Q: The target is glutathione S-transferase from Nocardioidaceae, possibly one domain of it: MGEDQRVRIFHIATLADWTDAQASGAYTTSTRGVTLEEEGYLHASRADQWEGVRAAFYADVTEPLVLLEIETDLLDVPVVEERPAPDVTETFPHVYGALDPAAVVTVTPL

The starting antibody Fv, numbered sequentially along each chain, is: VH: EVQLVESGGGLVQPGGSLRLSCAASGYTDSLGVINWVRQAPGKGLEWMGWIDADDGETIYADSVKGRFTFSLDTSKSTAYLQMNSLRAEDTAVYYCARLEFFERQRYWGQGTLVTVSS VL: DIQMTQSPSSLSASVGDRVTITCKASQNIRRHVAWYQQKPGKAPKALIYSASILQSGVPYRFSGSGSGTDFTLTISSLQPEDFATYYCQQQYSDVYTFGQGTKVEIK

Predicted complex (target, then binder):
């Protein structure tokens, strides 16, 4: 169970966007209101990466945030490890499609 | 907290060489990625390239490739810019900067002036 | 190389004016844009990164928007200390590039 953590990825969402996605059946927000269509994929993180993403990109966000833990085996879209920028050697999982809320196995308030 | 301080600027003749330093302080981690940016008098900012302190990877802008070399001394928390075959059009204020994608704060040094003139 | 085209090249404005500066990328760069302020004789100061995220300590009258190719820096109510030159920069490709700058002058 805990030994196979590479199949779990994480995404920081606003509670509002997550609530809307549960109603619509698709989560399409990449980072801070940037849509899947605008970005081309949803940003996600491994377990050891999401706290750094919160510090870098969400430190000034005042609305409620949740951490979505996603089971990649439940996704019907590709998950690709890529560099998010040229000066970042570390790769991050990018989700190439809308996130099905059913693939989210844990939601943790932040 | 984090400071970058350039030094080593001055007057140099065309064809000459000069080494600039970028001393970093206030870090608890590696130097990260140090960018070099220059600004000719009355002109805009020109990105020259960067060096990644973690693996030594470098990227150079075409305008300086072959003539300029970035290097590091991590024990001194210092990046270096070696400039060779200097030309009059290299006259500029030279900045080092930390402009990393995951940094909430961007850091610039105060700049050091290089004048290439007979 | 990705070209960043700023407009206008310069503008004159009065204290209290709303100022809008645009930056257009030659290709889709997602949100990989930073904005800088530079006063004469000083180093650039970072204002915004990731198109819209305000650097710590930057006044809230500064805001950024856009994604893809079209980006905007807005100063909602210009103050005396805001007369400066402003630059956008892309950090999407291996070769970073700056816009040519926009000088904001006192009317």

A: All structures and binding effects here are computational predictions, with no experimental measurements behind them.

Q: What does light p.Ile53Thr do?

A: This CDR-L2 isoleucine rests against target Arg32 and Phe57. The variant scores below the starting design, which remains the template. Its placement is uncertain, but smaller, polar threonine probably covers the phenyl ring less well.

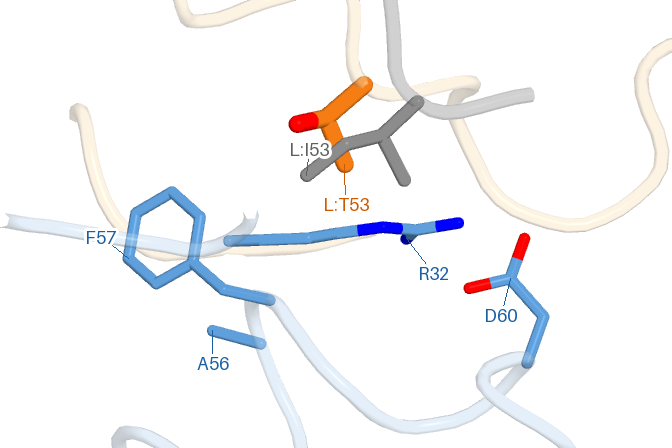
Light p.Ile53Thr near target Arg32 and Phe57, with the old side chain gray, the new one orange and target residues blue. The close-ups each come from a single predicted structure, whose polar contacts are dashed; only those that persist from model to model count as bonds in the text.

Q: And light p.Arg30Phe, in CDR-L1?

A: The arginine hydrogen-bonds to the backbone of target Glu39 and lies against that residue and Tyr41. Predicted affinity is lower, so arginine stays. No reliable pose emerges, though phenylalanine's side chain can neither donate that bond nor complement nearby acids.

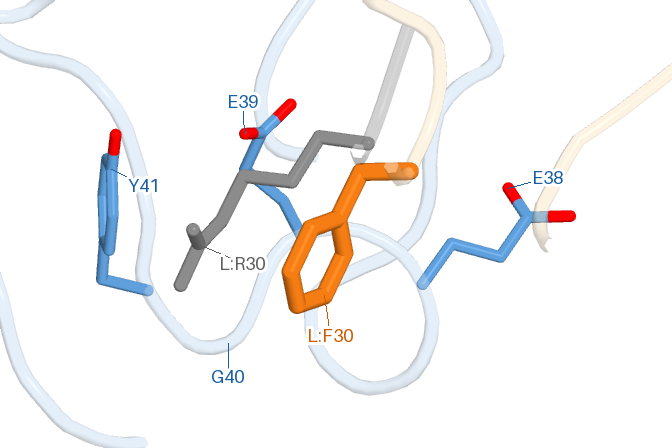
Light p.Arg30Phe beside target Glu38, Glu39 and Tyr41.

Q: What about reversing a charge with light p.Asp94Lys?

A: This CDR-L3 aspartate only grazes target Pro86. The variant is predicted to bind more tightly and becomes the template. Lysine lies against the proline, and its charge may suit this generally acidic target. That is tentative, since like charges also approach: lysine nears target Arg83, and heavy Glu100 nears target Asp87.

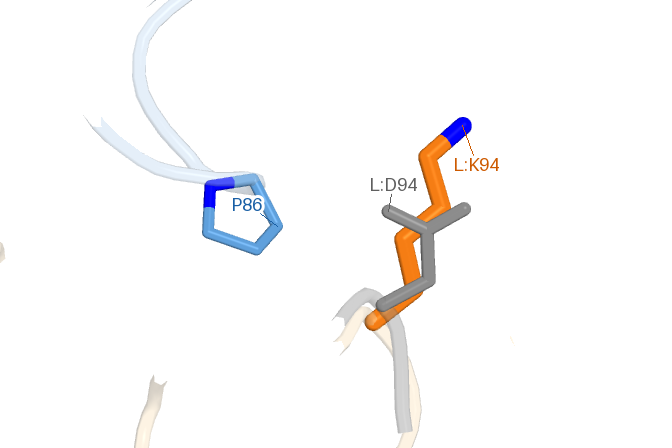
Light p.Asp94Lys next to target Pro86.

Q: How does heavy p.Phe102Tyr fare?

A: This CDR-H3 ring sits among target Phe57, Pro84, Val88 and Phe92. The variant scores far below the template and is dropped. The complex cannot be placed with confidence; perhaps a hydroxyl fits poorly among these nonpolar neighbors.

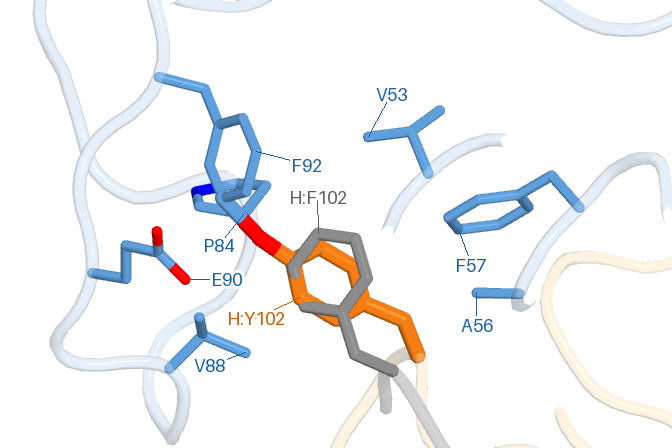
Heavy p.Phe102Tyr among target Phe57, Pro84, Val88 and Phe92.

Q: Suppose it comes paired, as heavy p.Phe101Trp/p.Phe102Tyr?

A: Heavy Phe101 touches target Phe57, Pro84, Ala85 and Val88, and its backbone hydrogen-bonds to target Asp87. Predicted affinity is much lower, and the template stands. The pose is unresolved. Tyrosine alone already costs a lot, so tryptophan's own effect is unclear.

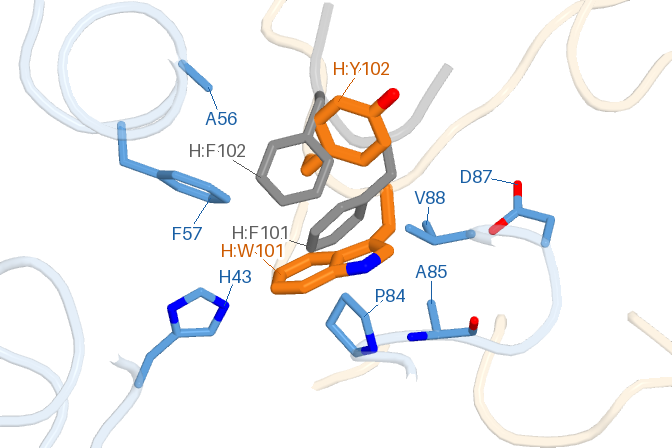
Heavy p.Phe101Trp/p.Phe102Tyr near target Phe57, Pro84 and Val88.

Q: What happens with light p.His32Gln?

A: The CDR-L1 histidine leans on target Ala85. This variant is predicted to bind far more weakly and is set aside. There are no dependable contacts to read, but flexible glutamine may not replace the flat ring in this arrangement.

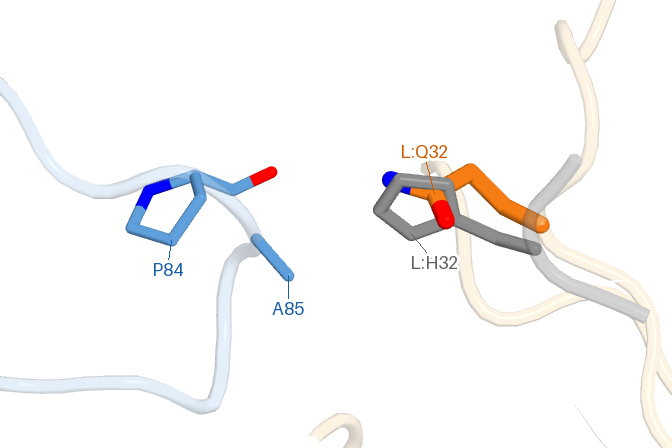
Light p.His32Gln by target Pro84 and Ala85.

Q: And heavy p.Phe102Glu / light p.Ile53Tyr?

A: Both original residues touch target Phe57, with heavy Phe102 also reaching target Pro84, Val88 and Phe92. The pair scores far below the template, so neither is kept. Placement is again doubtful. Burying a carboxylate among nonpolar groups is probably costly, although the tyrosine may contribute.

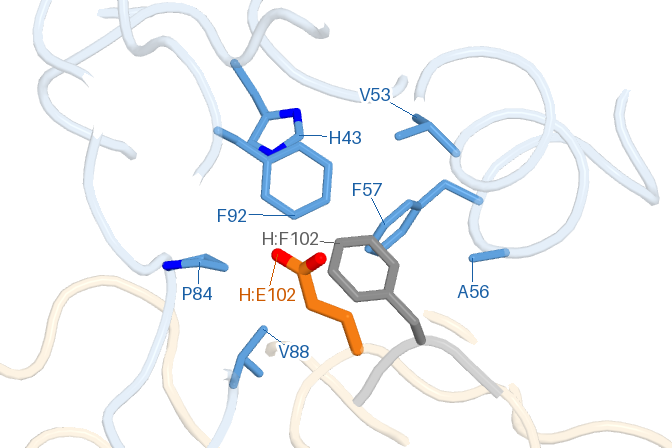
Heavy p.Phe102Glu amid target Phe57, Val88 and Phe92.

Q: What comes of heavy p.Leu99Asp, in CDR-H3?

A: The leucine just brushes target Asp87. Predicted affinity is much higher, making this the new template. Aspartate only skims target Asp87 and Val88, but the whole pose shifts. Heavy Asn35 now hydrogen-bonds to target Asp87, and heavy Asp52 forms a salt bridge with target Arg83. Heavy Phe101 gains target Phe92 while losing its Ala85 contact and its backbone bond to Asp87, and heavy Glu100 is no longer close to that acid. The benefit seems to come from this rearrangement, which the aspartate's own contacts do not explain.

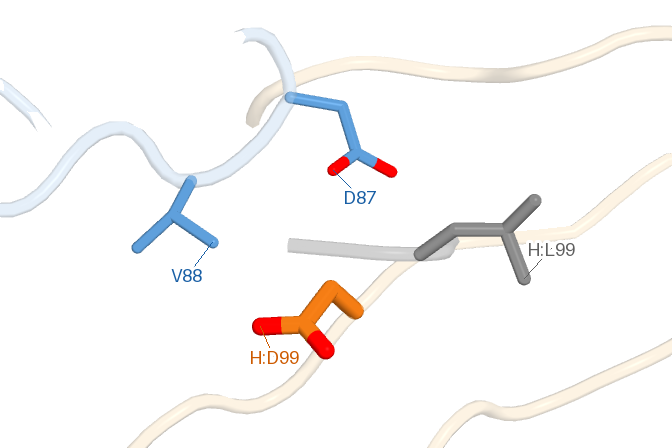
Heavy p.Leu99Asp near target Asp87 and Val88, with the earlier binder superimposed on the variant's pose.

Q: How about heavy p.Phe101Met / light p.Arg31Asn?

A: The phenylalanine nestles among target Phe57, Pro84, Val88 and Phe92, while the CDR-L1 arginine touches target Val34 and Glu38. The variant scores far below the template and is discarded. With no trustworthy pose, the cause could be the missing ring, the lost positive charge beside an acid, or both.

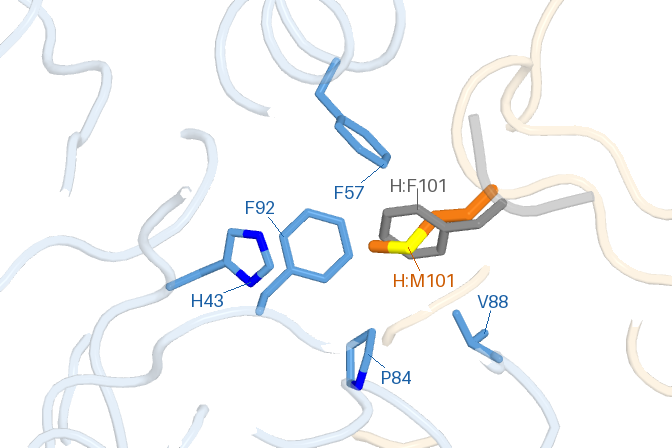
Heavy p.Phe101Met among target Phe57, Pro84, Val88 and Phe92.

Q: And heavy p.Asp99Trp / light p.Arg30Asn?

A: The aspartate has only glancing contact with target Asp87 and Val88; the arginine bonds to the backbone of target Glu39. Predicted affinity is about level, so the template is retained. Tryptophan rests on target Val88, and asparagine merely grazes target Glu38 and Glu39. Added packing may offset the lost bond, or neither may matter much. Heavy position 99 apparently need not be acidic.

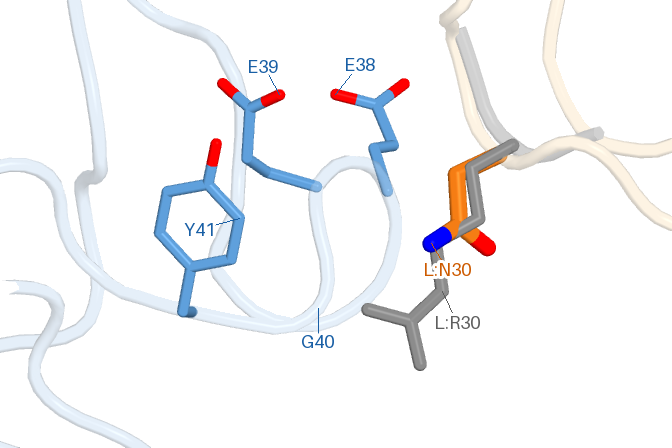
Light p.Arg30Asn near target Glu38 and Glu39.

Q: What does heavy p.Phe102Tyr / light p.His32Gln do on this template?

A: The phenylalanine now lies against target Gly52, Val53, Glu90 and Phe92, and the histidine scarcely reaches target Pro84. This variant scores above the template and replaces it. Tyrosine keeps those neighbors and hydrogen-bonds to target Glu90, glutamine bonds to the backbone of target Pro84, and light Arg31 gains contact with target Glu39. Each mutation alone was very costly earlier, so the shifted pose plausibly supplies polar partners they lacked. Their separate contributions are unknown.

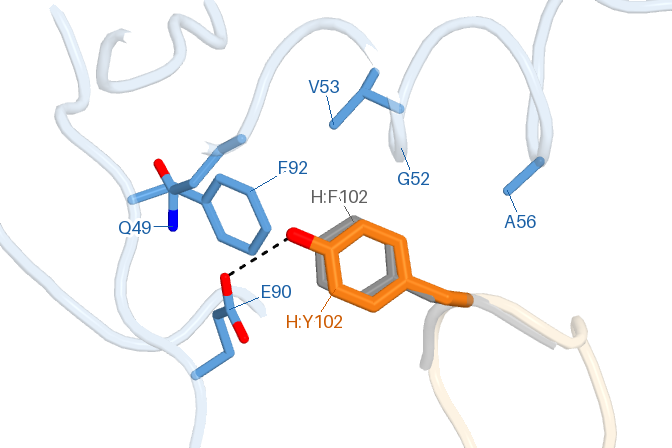
Heavy p.Phe102Tyr with target Gly52, Val53, Glu90 and Phe92.

Q: What about light p.Lys94Phe?

A: The lysine runs alongside target Pro86. With phenylalanine, the design is predicted to bind more weakly, so lysine stays. The ring touches the same proline, leaving the contacts uninformative. Lysine's advantage over both aspartate and phenylalanine may be its positive charge.

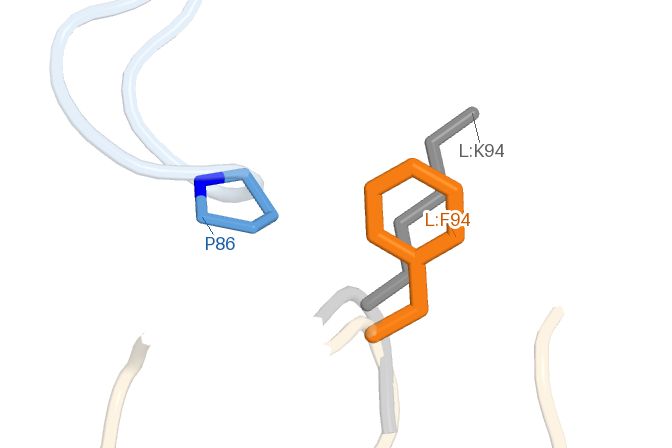
Light p.Lys94Phe beside target Pro86.

Q: How does heavy p.Arg106Gln turn out?

A: This CDR-H3 arginine forms a salt bridge with target Asp87. Predicted affinity is far lower, and the mutation is dropped. Shorter, neutral glutamine makes no consistent target contact, suggesting that the charge pair is an important anchor.

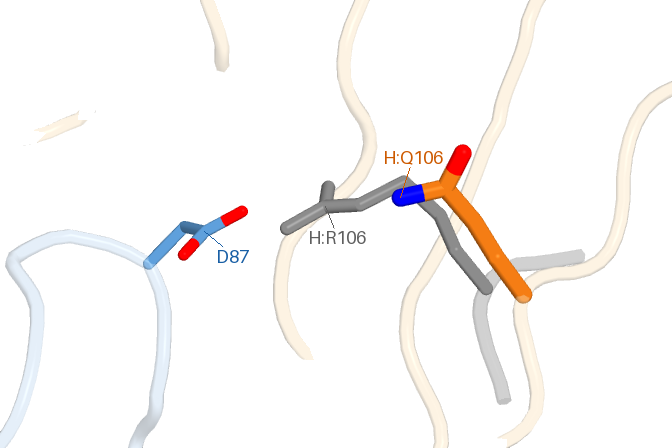
Heavy p.Arg106Gln near target Asp87.

Q: And the same swap nearby, heavy p.Arg104Gln?

A: This arginine hydrogen-bonds to the backbone of target Ala56 and lies over target Phe57. The variant scores far below the template, which is unchanged. Glutamine still touches that ring but loses the bond, and light Ile53 loses its contact with the ring. Arginine's reach probably helps hold this patch together.

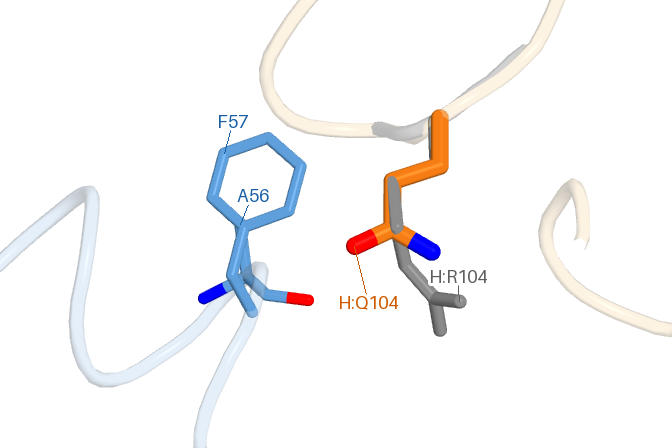
Heavy p.Arg104Gln at target Ala56 and Phe57.

Q: What follows from heavy p.Tyr102Gln?

A: The tyrosine contacts target Gly52, Val53 and Phe92 and bonds to target Glu90. The variant is predicted to bind much more weakly, so tyrosine remains. Glutamine keeps the Glu90 bond and the Gly52 and Phe92 contacts, trading packing against Val53 for a bond to its backbone. Heavy Arg104 also gains packing against target Ala56. Hydrogen bonds seemingly cannot replace the ring's broad surface.

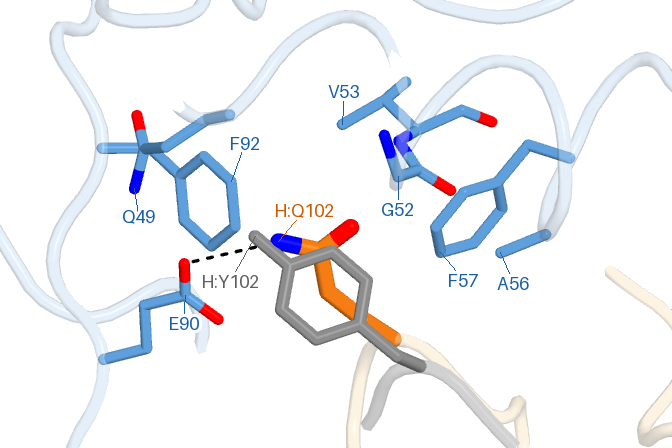
Heavy p.Tyr102Gln among target Gly52, Val53, Glu90 and Phe92.

Q: What about heavy p.Val33Ser/p.Asp55Gln?

A: The CDR-H1 valine touches target Asp87, while the CDR-H2 aspartate has no stable target contact. The pair scores far below the template and is not kept. Serine adds a bond to target Asp87, glutamine meets target Thr89, and heavy Asp54 bonds to that threonine. These gains do not explain the decline, which cannot be assigned to either mutation.

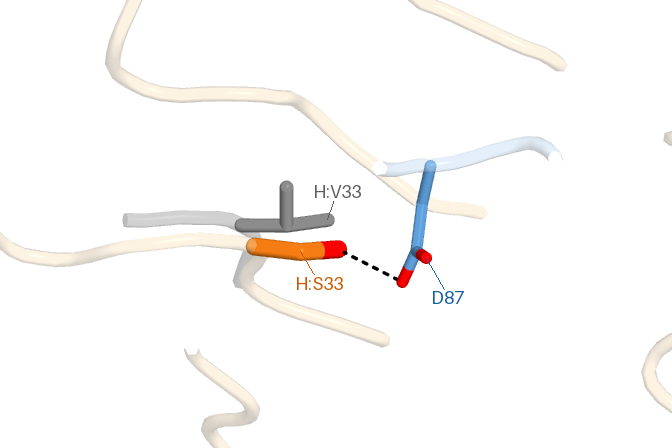
Heavy p.Val33Ser by target Asp87, with the template superimposed on the variant's pose.

Q: Which design is best overall?

A: The one carrying heavy p.Leu99Asp/p.Phe102Tyr and light p.His32Gln/p.Asp94Lys. It scores far above the start, with a confidently modelled interface.

Its sequence is: VH: EVQLVESGGGLVQPGGSLRLSCAASGYTDSLGVINWVRQAPGKGLEWMGWIDADDGETIYADSVKGRFTFSLDTSKSTAYLQMNSLRAEDTAVYYCARDEFYERQRYWGQGTLVTVSS VL: DIQMTQSPSSLSASVGDRVTITCKASQNIRRQVAWYQQKPGKAPKALIYSASILQSGVPYRFSGSGSGTDFTLTISSLQPEDFATYYCQQQYSKVYTFGQGTKVEIK

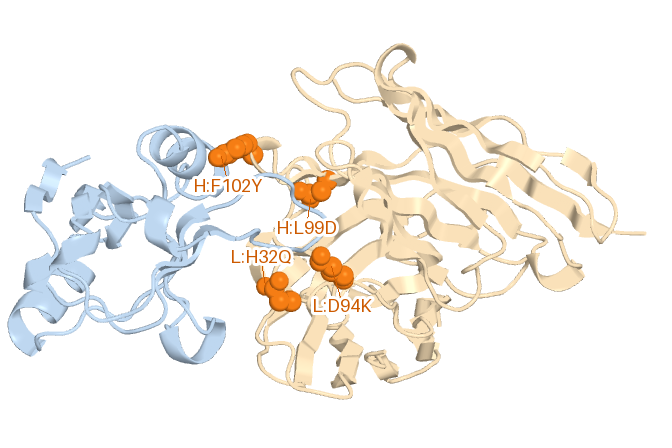
The final complex, with the target pale blue, the binder pale orange and side chains that differ from the start as orange spheres.

Q: What does this target want from a binder?

A: The predictions favor aromatic rings at heavy 101 and 102 against the patch around target Phe57, Val53 and Phe92, with tyrosine also reaching target Glu90 in the final pose. They favor arginine at heavy 106 for target Asp87, which also bonds to heavy Asn35 and light Tyr96, and at heavy 104 for the backbone of target Ala56. Support comes from heavy Asp52 opposite target Arg83, light Gln32 at the backbone of target Pro84, nonpolar light Ile53 on target Phe57 and positive light Lys94 beside target Pro86.

They disfavor neutralizing the heavy 104 and 106 arginines, replacing the central rings with flexible side chains, and restoring leucine at heavy 99. Extra hydrogen bonds alone do not ensure higher predicted affinity, and a mutation that is costly in one pose deserves another look when the pose changes.